The binder, a nanobody, covered a largely helical surface on a DUF2267 domain-containing protein from Halostagnicola, where patches of leucine and valine lay among acidic side chains. All structures and binding effects described here were predicted by a model, and none was measured in an experiment.

Target sequence: MERDEFYQTVEQRAELADREDAVDATRAVVRTLGEQLETDDAQRLHGELPEGIGDELTEGSDDERLSGEEFNQRIEKRATRVDTGDAETVAVAVVTTLLEHVDETERERLLERLEAFGYDELLEDIEAIDAG

Starting nanobody: EVQLVESGGGLVQAGESLRLSCAASGSALLIIIMGWYRQPPGKQREGVAAITSSGSIHYAESVKGRFAISKANAKNTVYLQMNSLRPEDTAVYYCKVRVLGNSYWGQGTQVTVSS

The predicted pose of the binder on its target:
């Protein structure tokens, strides 16, 4: 799996101006994503990602729980080249590309983690009714 | 930005069925969770059912066995089949969709179940 192909896909999906913007956006999103992962999950995904991109994922791993708004805000702050009125568009482009690069087992695990992302209110509201 | 189009509500008698649908469209569609809330008259909004991108399905206890949630990924559409409807199911039903970091709400569709 080539790093250039990863960046090209991100560039196209997010309609970025050039490759350097795609590299910056990828770094910002992958670092922020990694902070939401347990170390083991980050290390397994690292093995399936292009060189450099996987490093950003594992360097930040911290098993944090961010809201969706906090996730997007961190991406906005970390991106240095992308003028980021729409961090979600950039995040979707990078995460979608990442999900395409990993095998089905790791894709399912990452999707499950994304489902827990930011304390999803609907799942909690359903479970609270069931428990009460 | 994501747009949600809800349909399928209406007036039915107890014991009958309705099927709600909610179609999502937009440019940034990595949909992680789709589902339904409802707001009964004079009560707070409550969660009803959800389906996740990994295929996990969740139901409120009050609707288990009567309601079935499903999705059509190619259409970015979630459905709620509501069988054996009761007067207490009367509510405005809202679709909710979570894309990666943001959530979006439908406008709501009225379901009224008469005895």
């Amino acid at each position: 799996m080539e790093r250039d192909e990863f960046y090209q896909t991100v560039e196209q999906r997010a309609e970025l101006a050039d490759r350097e913007d795609a590299v910056d956006a990828t770094r910002a999103v992958v670092r922020t994503l990694g902070e939401q992962l347990e170390t083991d999950d980050a290390q397994r995904l690292h093995g399936e990602l292009p060189e450099g991109i996987g490093d950003e994922l594992t360097e930040g791993s911290d098993d944090e729980r961010l809201s969706g708004e906090e996730f997007n805000q961190r991406i906005e702050k970390r991106a240095t080249r992308v003028d980021t009125g729409d961090a979600e568009t950039v995040a979707v482009a990078v995460v979608t590309t990442l999900l395409e690069h990993v095998d089905e087992t790791e894709r399912e695990r990452l999707l499950e983690r994304l489902e827990a992302f930011g304390y999803d209110e609907l799942l909690e509201d359903i479970e609270a009714i069931d428990a009460g | 930005e994501v747009q949600l189009v809800e349909s399928g509500g209406g007036l039915v008698q107890a014991g009958e069925s309705l099927r709600l649908s909610c179609a999502a469209s937009g440019s940034a569609l990595l949909i992680i969770i789709m589902g339904w809330y409802r707001q009964p008259p004079g009560k707070q909004r409550e969660g009803v059912a959800a389906i996740t991108s990994s295929g996990s399905i969740h139901y409120a206890e009050s609707v288990k066995g009567r309601f079935a949630i499903s999705k059509a990924n190619a259409k970015n559409t979630v459905y709620l089949q509501m069988n054996s409807l009761r007067p207490e199911d009367t509510a405005v039903y809202y679709c909710k969709v979570r894309v990666l970091g943001n959530s979006y709400w439908g406008q709501g569709t009225q379901v009224t179940v008469s005895s």

Numbering is sequential along each chain and follows no antibody scheme. Every swap was made in the binder, and each candidate was built from and compared with the running best, initially the starting nanobody.

The first candidate was Gly35→Ser/Thr52→Val/Ser54→Ala/Leu100→Phe. Gly35 had grazed target Leu122, Thr52 and Ser54 in CDR2 had hydrogen-bonded to target Glu115, and Leu100 in CDR3 had rested on the target's Ala91, Val92, Val95 and Leu114. Predicted affinity decreased sharply. No reliable pose emerged, though removing the hydroxyls that served Glu115 may have contributed.

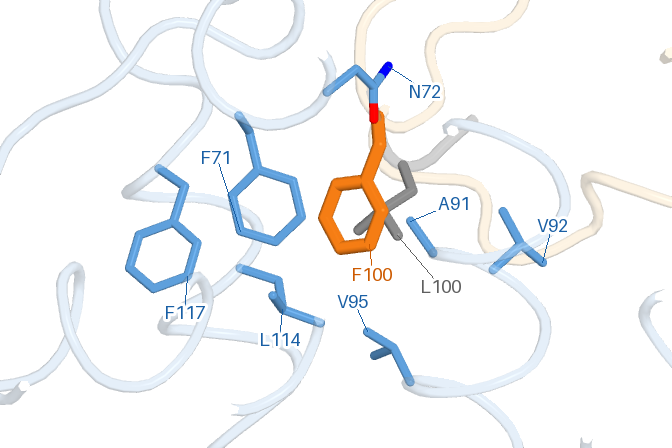
Leu100→Phe near target Ala91, Val92, Val95 and Leu114, with the old side chain gray, the new one orange and target residues blue. Dashes in these pictures mark polar contacts in a single prediction; a bond that most other predictions lack is treated as absent in the text.

Next came Ile32→Arg/Ile33→Met/Thr52→Phe/Asn102→Lys. In CDR1, Ile32 had touched target Leu114 and Glu115, and Ile33 target Asp120 and Leu123; Thr52 and Asn102 had hydrogen-bonded to target Glu115 and Glu88, respectively. By the model, this candidate was far less likely to bind. It could not be placed with confidence, suggesting that adding positive charge was not enough to suit this acidic surface.

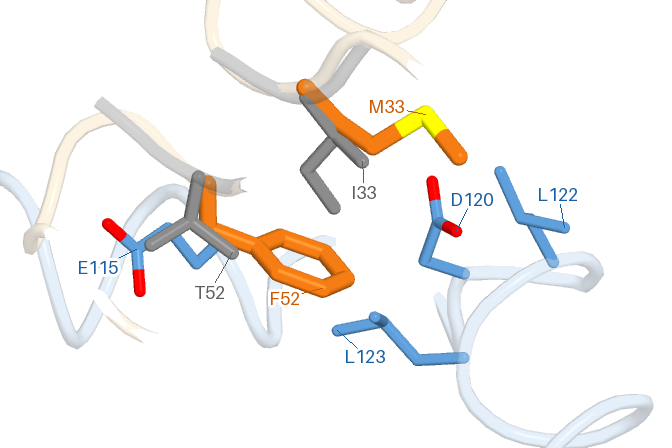
Thr52→Phe/Ile33→Met laid onto the earlier pose, beside target Glu115, Asp120 and Leu123.

Leu100→Ala/Gly101→Ser changed neighbours whose backbones had hydrogen-bonded to target Glu88, with the leucine also covering the patch around target Val95. Predicted affinity decreased greatly. Ser101 added hydrogen bonds to target Asn72 and Glu88, but Ala100 hardly reached the surface. The new polar contacts probably could not replace a buried leucine.

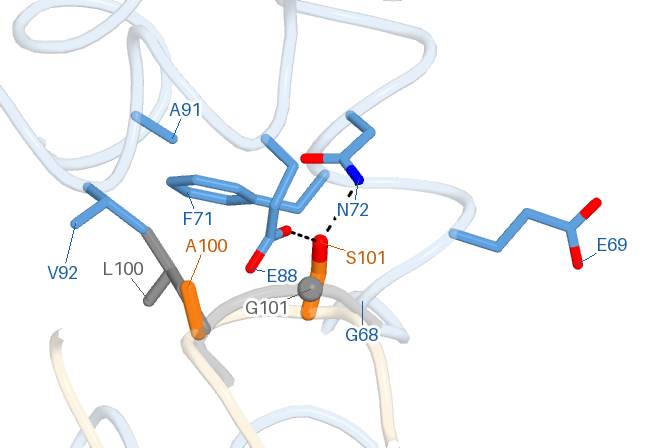
Leu100→Ala/Gly101→Ser with target Asn72, Glu88 and Val92.

Ala28→Tyr/Ala50→Phe/His58→Val/Gly101→Tyr spanned all three loops. On the target, Ala28 had touched Val92, Ala50 had met Leu122, His58 had lain against Leu123 and Ile126, and Gly101 had bonded to Glu88. The model rated binding much less likely. With no dependable pose, crowding by one of the new rings was only a possible explanation.

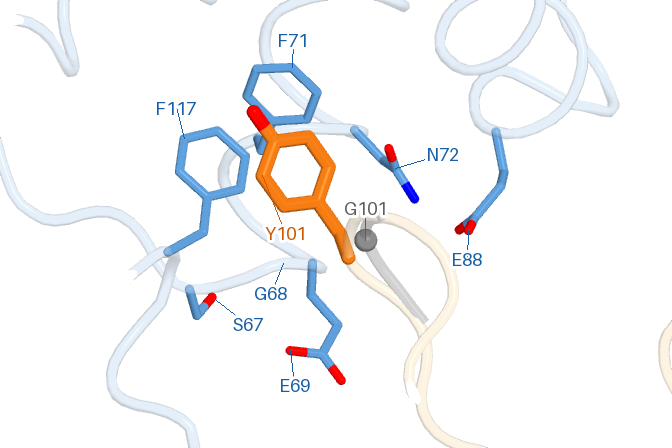
Gly101→Tyr laid onto the earlier pose, near target Gly68, Phe71 and Phe117.

In Ser53→Val/Ser54→Gly/His58→Arg/Gly101→Phe, both serines had hydrogen-bonded to target Glu115, His58 had contacted target Leu123 and Ile126, and Gly101 had offered only its backbone to target Glu88. Predicted affinity increased, and this became the running best. Phe101 settled against the target's Gln36, Phe71, Leu114 and Phe117, Val53 reached target Leu111, and Arg58 added a salt bridge to target Glu127. Seating a ring among aromatic partners plausibly helped, although no single swap could be credited.

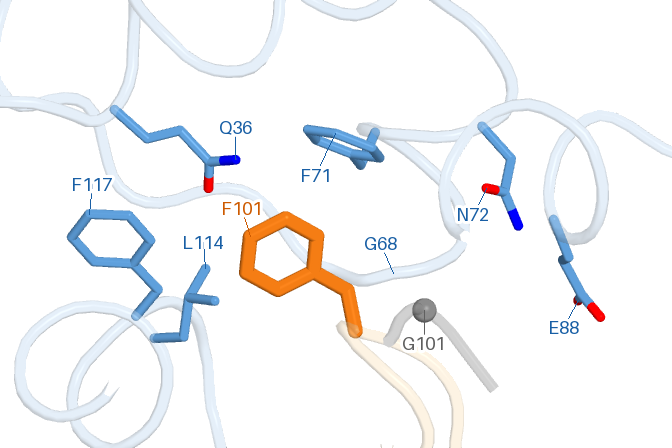
Gly101→Phe among target Gln36, Phe71, Leu114 and Phe117.

Leu29→Ile/Ile33→Thr/Thr52→Ser/Leu100→Gly followed. Leu29 had only brushed target Val92, while Ile33 had touched target Asp120 and Leu123, Thr52 target Glu115, and Leu100 its hydrophobic patch. The result was a large decrease in predicted affinity. No trustworthy pose was found, but losing the leucine side chain was a likely cost, as with alanine earlier.

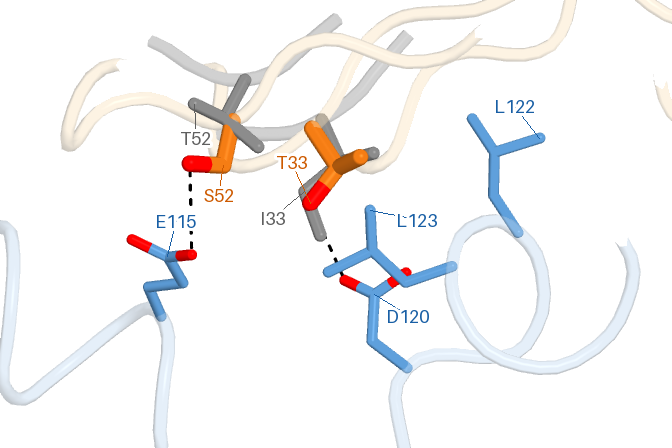
Ile33→Thr/Thr52→Ser beside target Glu115, Asp120 and Leu123.

Ile32→Leu/Phe101→Asp replaced residues that had shared target Leu114, the ring also meeting target Phe71 and Phe117. Binding became far less likely, by the model. Leu32 still touched Leu114, but Asp101 lay against target Gly68 and Glu69, and binder Leu100 lost part of its patch. A carboxylate was presumably a poor match for a hydrophobic site flanked by acids.

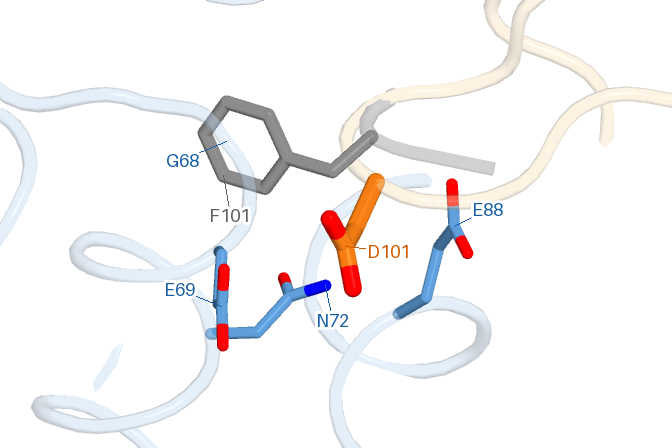
Phe101→Asp near target Gly68, Glu69 and Glu88, with the old binder laid onto the new pose.

Another candidate carried Ile33→Arg/Met34→Leu/Val99→Arg/Leu100→Pro. Met34 and Val99 had scarcely met the target, whereas Ile33 had leaned on its Asp120 and Leu123, and Leu100 on its Val95 patch. Predicted affinity decreased steeply. The pose was uncertain; proline may have both removed the leucine's packing and constrained the loop.

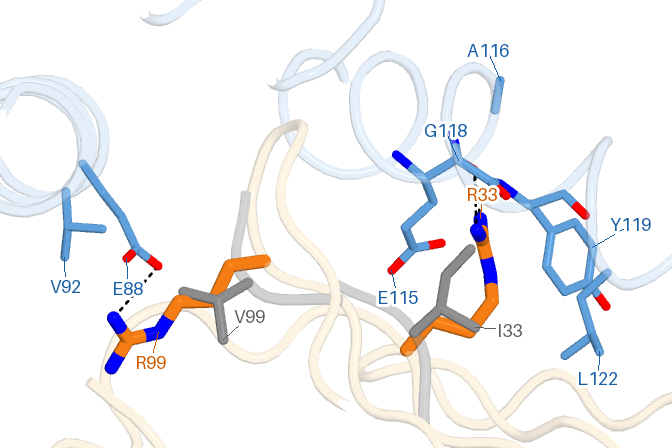
Ile33→Arg/Val99→Arg with target Glu88, Val92, Glu115 and Leu122.

Before Ala28→Val/Leu30→Thr/Gly35→Trp/Val53→Trp, Ala28 had touched target Val92, Leu30 target Val95 and Leu99, and Val53 target Leu111 and Glu115, while Gly35 had skimmed target Leu122. This candidate was much less likely to bind, by the model. The binder shifted: Trp35 met target Asp125, Thr30 moved to target Thr96, Val28 had no steady partner, and binder Tyr37 lost hydrogen bonds to the target backbone. Tryptophan in place of glycine may have forced the move.

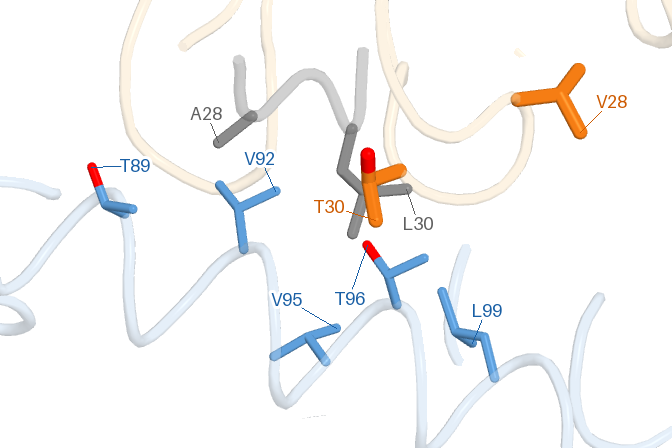
Leu30→Thr/Ala28→Val near target Val92, Val95, Thr96 and Leu99.

Ile32→Thr/Arg98→Pro altered the isoleucine on target Leu114 and Glu115, and a CDR3 arginine that had bonded to the backbone of target Leu114 and Phe117 and paired with target Asp120. Predicted affinity decreased markedly. Thr32 touched target Leu111 and Glu115, and Pro98 target Gly118 and Leu122. Proline cannot donate hydrogen bonds, which probably accounted for part of the loss.

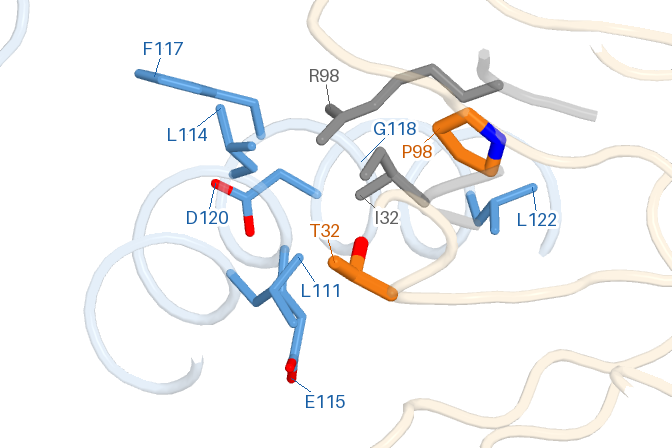
Arg98→Pro/Ile32→Thr with target Leu114, Glu115, Phe117 and Asp120.

Gly54→Ser/Arg58→Leu revisited CDR2, where Gly54 had bonded to target Glu115 through its backbone and Arg58 had contacted target Leu123, Ile126 and Glu127. The model found it more likely to bind, making it the running best. Ser54 restored a side-chain hydrogen bond to Glu115, and Leu58 gave up the salt bridge while covering target Leu122, Leu123 and Ile126. In the framework, Gly47 gained a backbone bond to target Asp125 as Tyr37 lost its bonds to the target backbone. The hydroxyl, the hydrophobic fit or both could explain the gain.

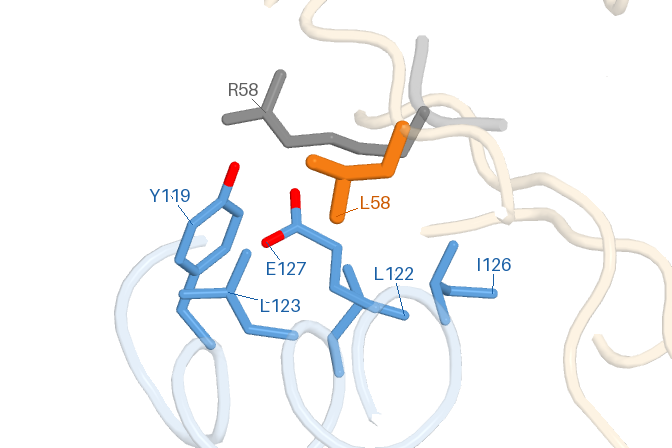
Arg58→Leu beside target Leu122, Leu123, Ile126 and Glu127.

Ser54→Asn/Leu100→Trp enlarged the serine bonded to target Glu115 and the leucine on the target's Val95 patch. A large decrease in predicted affinity followed. Asn54 kept a bond to Glu115 and Trp100 extended to target Phe71, but binder Phe101 lost contact with target Leu114. The bulky indole may have disturbed its neighbour despite touching more of the target.

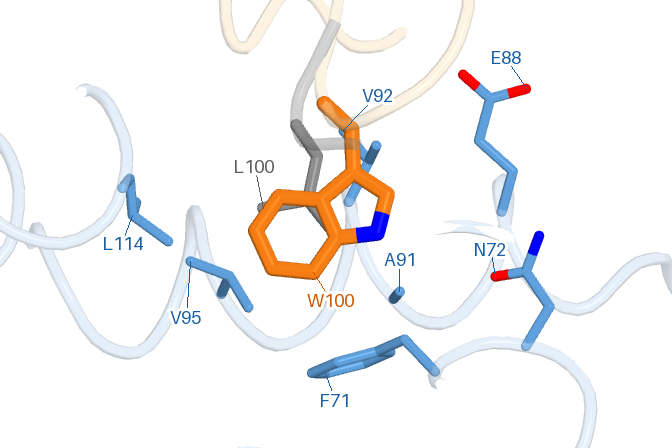
Leu100→Trp among target Phe71, Val92, Val95 and Leu114.

Then came Ala50→Gly/Arg98→Gln/Leu100→Tyr/Asn102→Asp. Ala50 had touched target Leu122 and Ile126, Arg98 the target backbone, Leu100 its usual patch, and Asn102 target Asn72 and Glu88. Binding was far less likely, according to the model. Gly50 and Gln98 made only faint contact, Tyr100 missed target Leu114, and Asp102 put a negative charge beside Glu88. Any of these could have hurt.

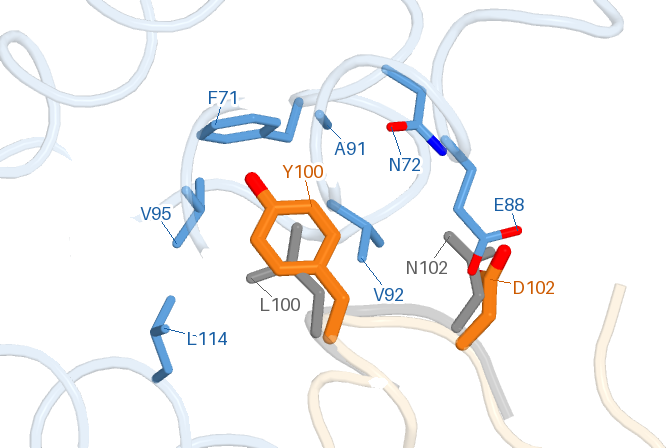
Leu100→Tyr/Asn102→Asp with target Asn72, Glu88, Val95 and Leu114.

In Ala28→Gly/Ala50→Tyr/Thr52→Ile/Val53→Ser, Ala28 had met target Val92, Ala50 target Leu122 and Ile126, Thr52 target Glu115, and Val53 target Leu111. Predicted affinity decreased substantially. Gly28 barely reached the target, Tyr50 kept alanine's partners, and Ile52 lost the hydrogen bond to Glu115, although Ser53 bonded there as it left Leu111. The contacts did not single out a cause.

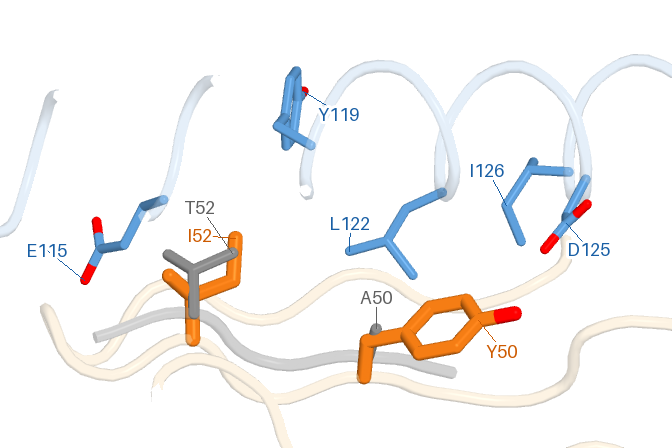
Ala50→Tyr/Thr52→Ile near target Glu115, Tyr119, Leu122 and Ile126.

Val53→Ile/Leu58→Tyr/Asn102→Ala/Tyr104→Arg changed the valine on target Leu111, the leucine across target Leu122, Leu123 and Ile126, and the hydrogen-bond partners of target Asn72 and Glu88. By the model, it was less likely to bind. Ile53 kept Leu111 and Arg104 formed a salt bridge with Glu88, but Tyr58 retained only Leu123 and Ala102 lost Asn72. Those losses seemingly outweighed the new charge pair.

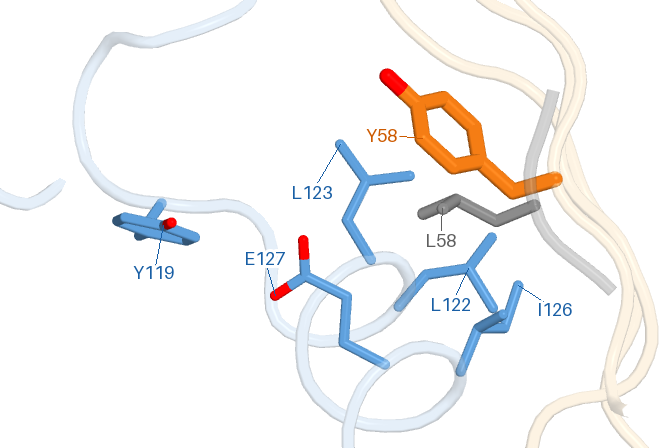
Leu58→Tyr beside target Leu122, Leu123 and Ile126.

Ile32→Val/Phe101→Leu trimmed the side chains that had lain on target Leu114 and Glu115 and on target Gly68, Phe71, Leu114 and Phe117, respectively. Predicted affinity decreased sharply. Val32 kept its partners and added target Leu111, whereas Leu101 held only Phe71 and Phe117, and binder Arg98 lost its bond to Leu114. Hydrophobicity alone may not have replaced the ring's size and flat shape.

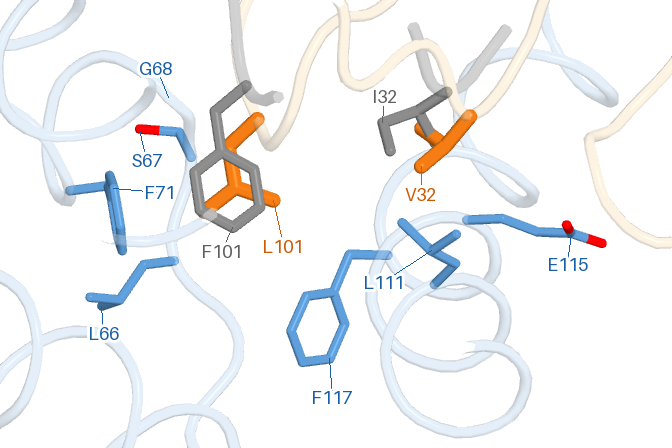
Phe101→Leu/Ile32→Val with target Phe71, Leu111, Glu115 and Phe117.

Ile33→Trp/Leu58→Tyr/Arg98→Lys/Asn102→Val replaced the isoleucine and leucine that had shared target Leu122, the arginine bonded to the target backbone, and the asparagine bonded to target Asn72. The model judged binding much less likely. The pose moved, with Trp33 against target Gly118, Glu121 and Leu122, Lys98 paired with Glu121, Tyr58 off target Ile126, and Val102 without a steady partner. Added bulk and lost hydrogen bonds may together have displaced the binder.

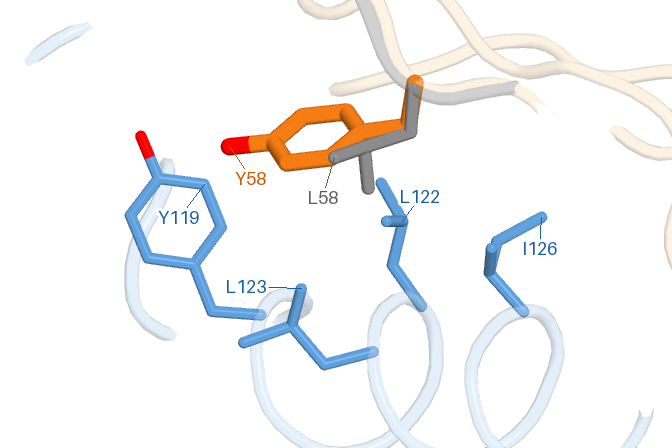
Leu58→Tyr near target Leu122, Leu123 and Ile126, with the old binder laid onto the new pose.

The best design overall was the one produced by Gly54→Ser/Arg58→Leu. Because position 54 had returned to serine, it differed from the start only by Ser53→Val/His58→Leu/Gly101→Phe. Its interface was modelled with confidence, and its predicted affinity was far higher than the starting nanobody's.

Final nanobody: EVQLVESGGGLVQAGESLRLSCAASGSALLIIIMGWYRQPPGKQREGVAAITVSGSILYAESVKGRFAISKANAKNTVYLQMNSLRPEDTAVYYCKVRVLFNSYWGQGTQVTVSS

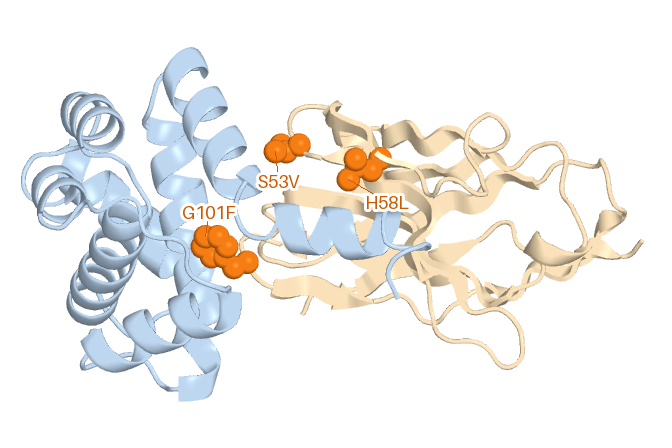
The whole final complex, with the target pale blue, the binder pale orange and side chains that differ from the start as orange spheres.

The predictions favored well-fitted hydrophobic side chains bordered by hydrogen bonds. In CDR3, that meant leucine at 100 on the target's Ala91, Val92, Val95 and Leu114, and phenylalanine at 101 against its Phe71 and Phe117. In CDR2, it meant Leu58 and a small Ala50 on the patch around target Leu122 and Ile126, with Val53 on target Leu111. CDR1 added aliphatic contacts through Ala28, Leu30, Ile32 and Ile33. Around these, the binder's Thr52 and Ser54 offered hydroxyls to target Glu115, Arg98 bonded to the target backbone, and Tyr37, Asn102 and Tyr104 bonded to target Asp125, Asn72 and Glu88, respectively.

The predictions disfavored candidates that shrank or enlarged binder Leu100, replaced Phe101 or Arg98, put large rings at 35 or 50, or brought acidic side chains near target Glu88. New salt bridges did not rescue candidates that lost packing elsewhere. Since every candidate combined swaps, these preferences remained inferences, best supported where different changes at one position pointed the same way.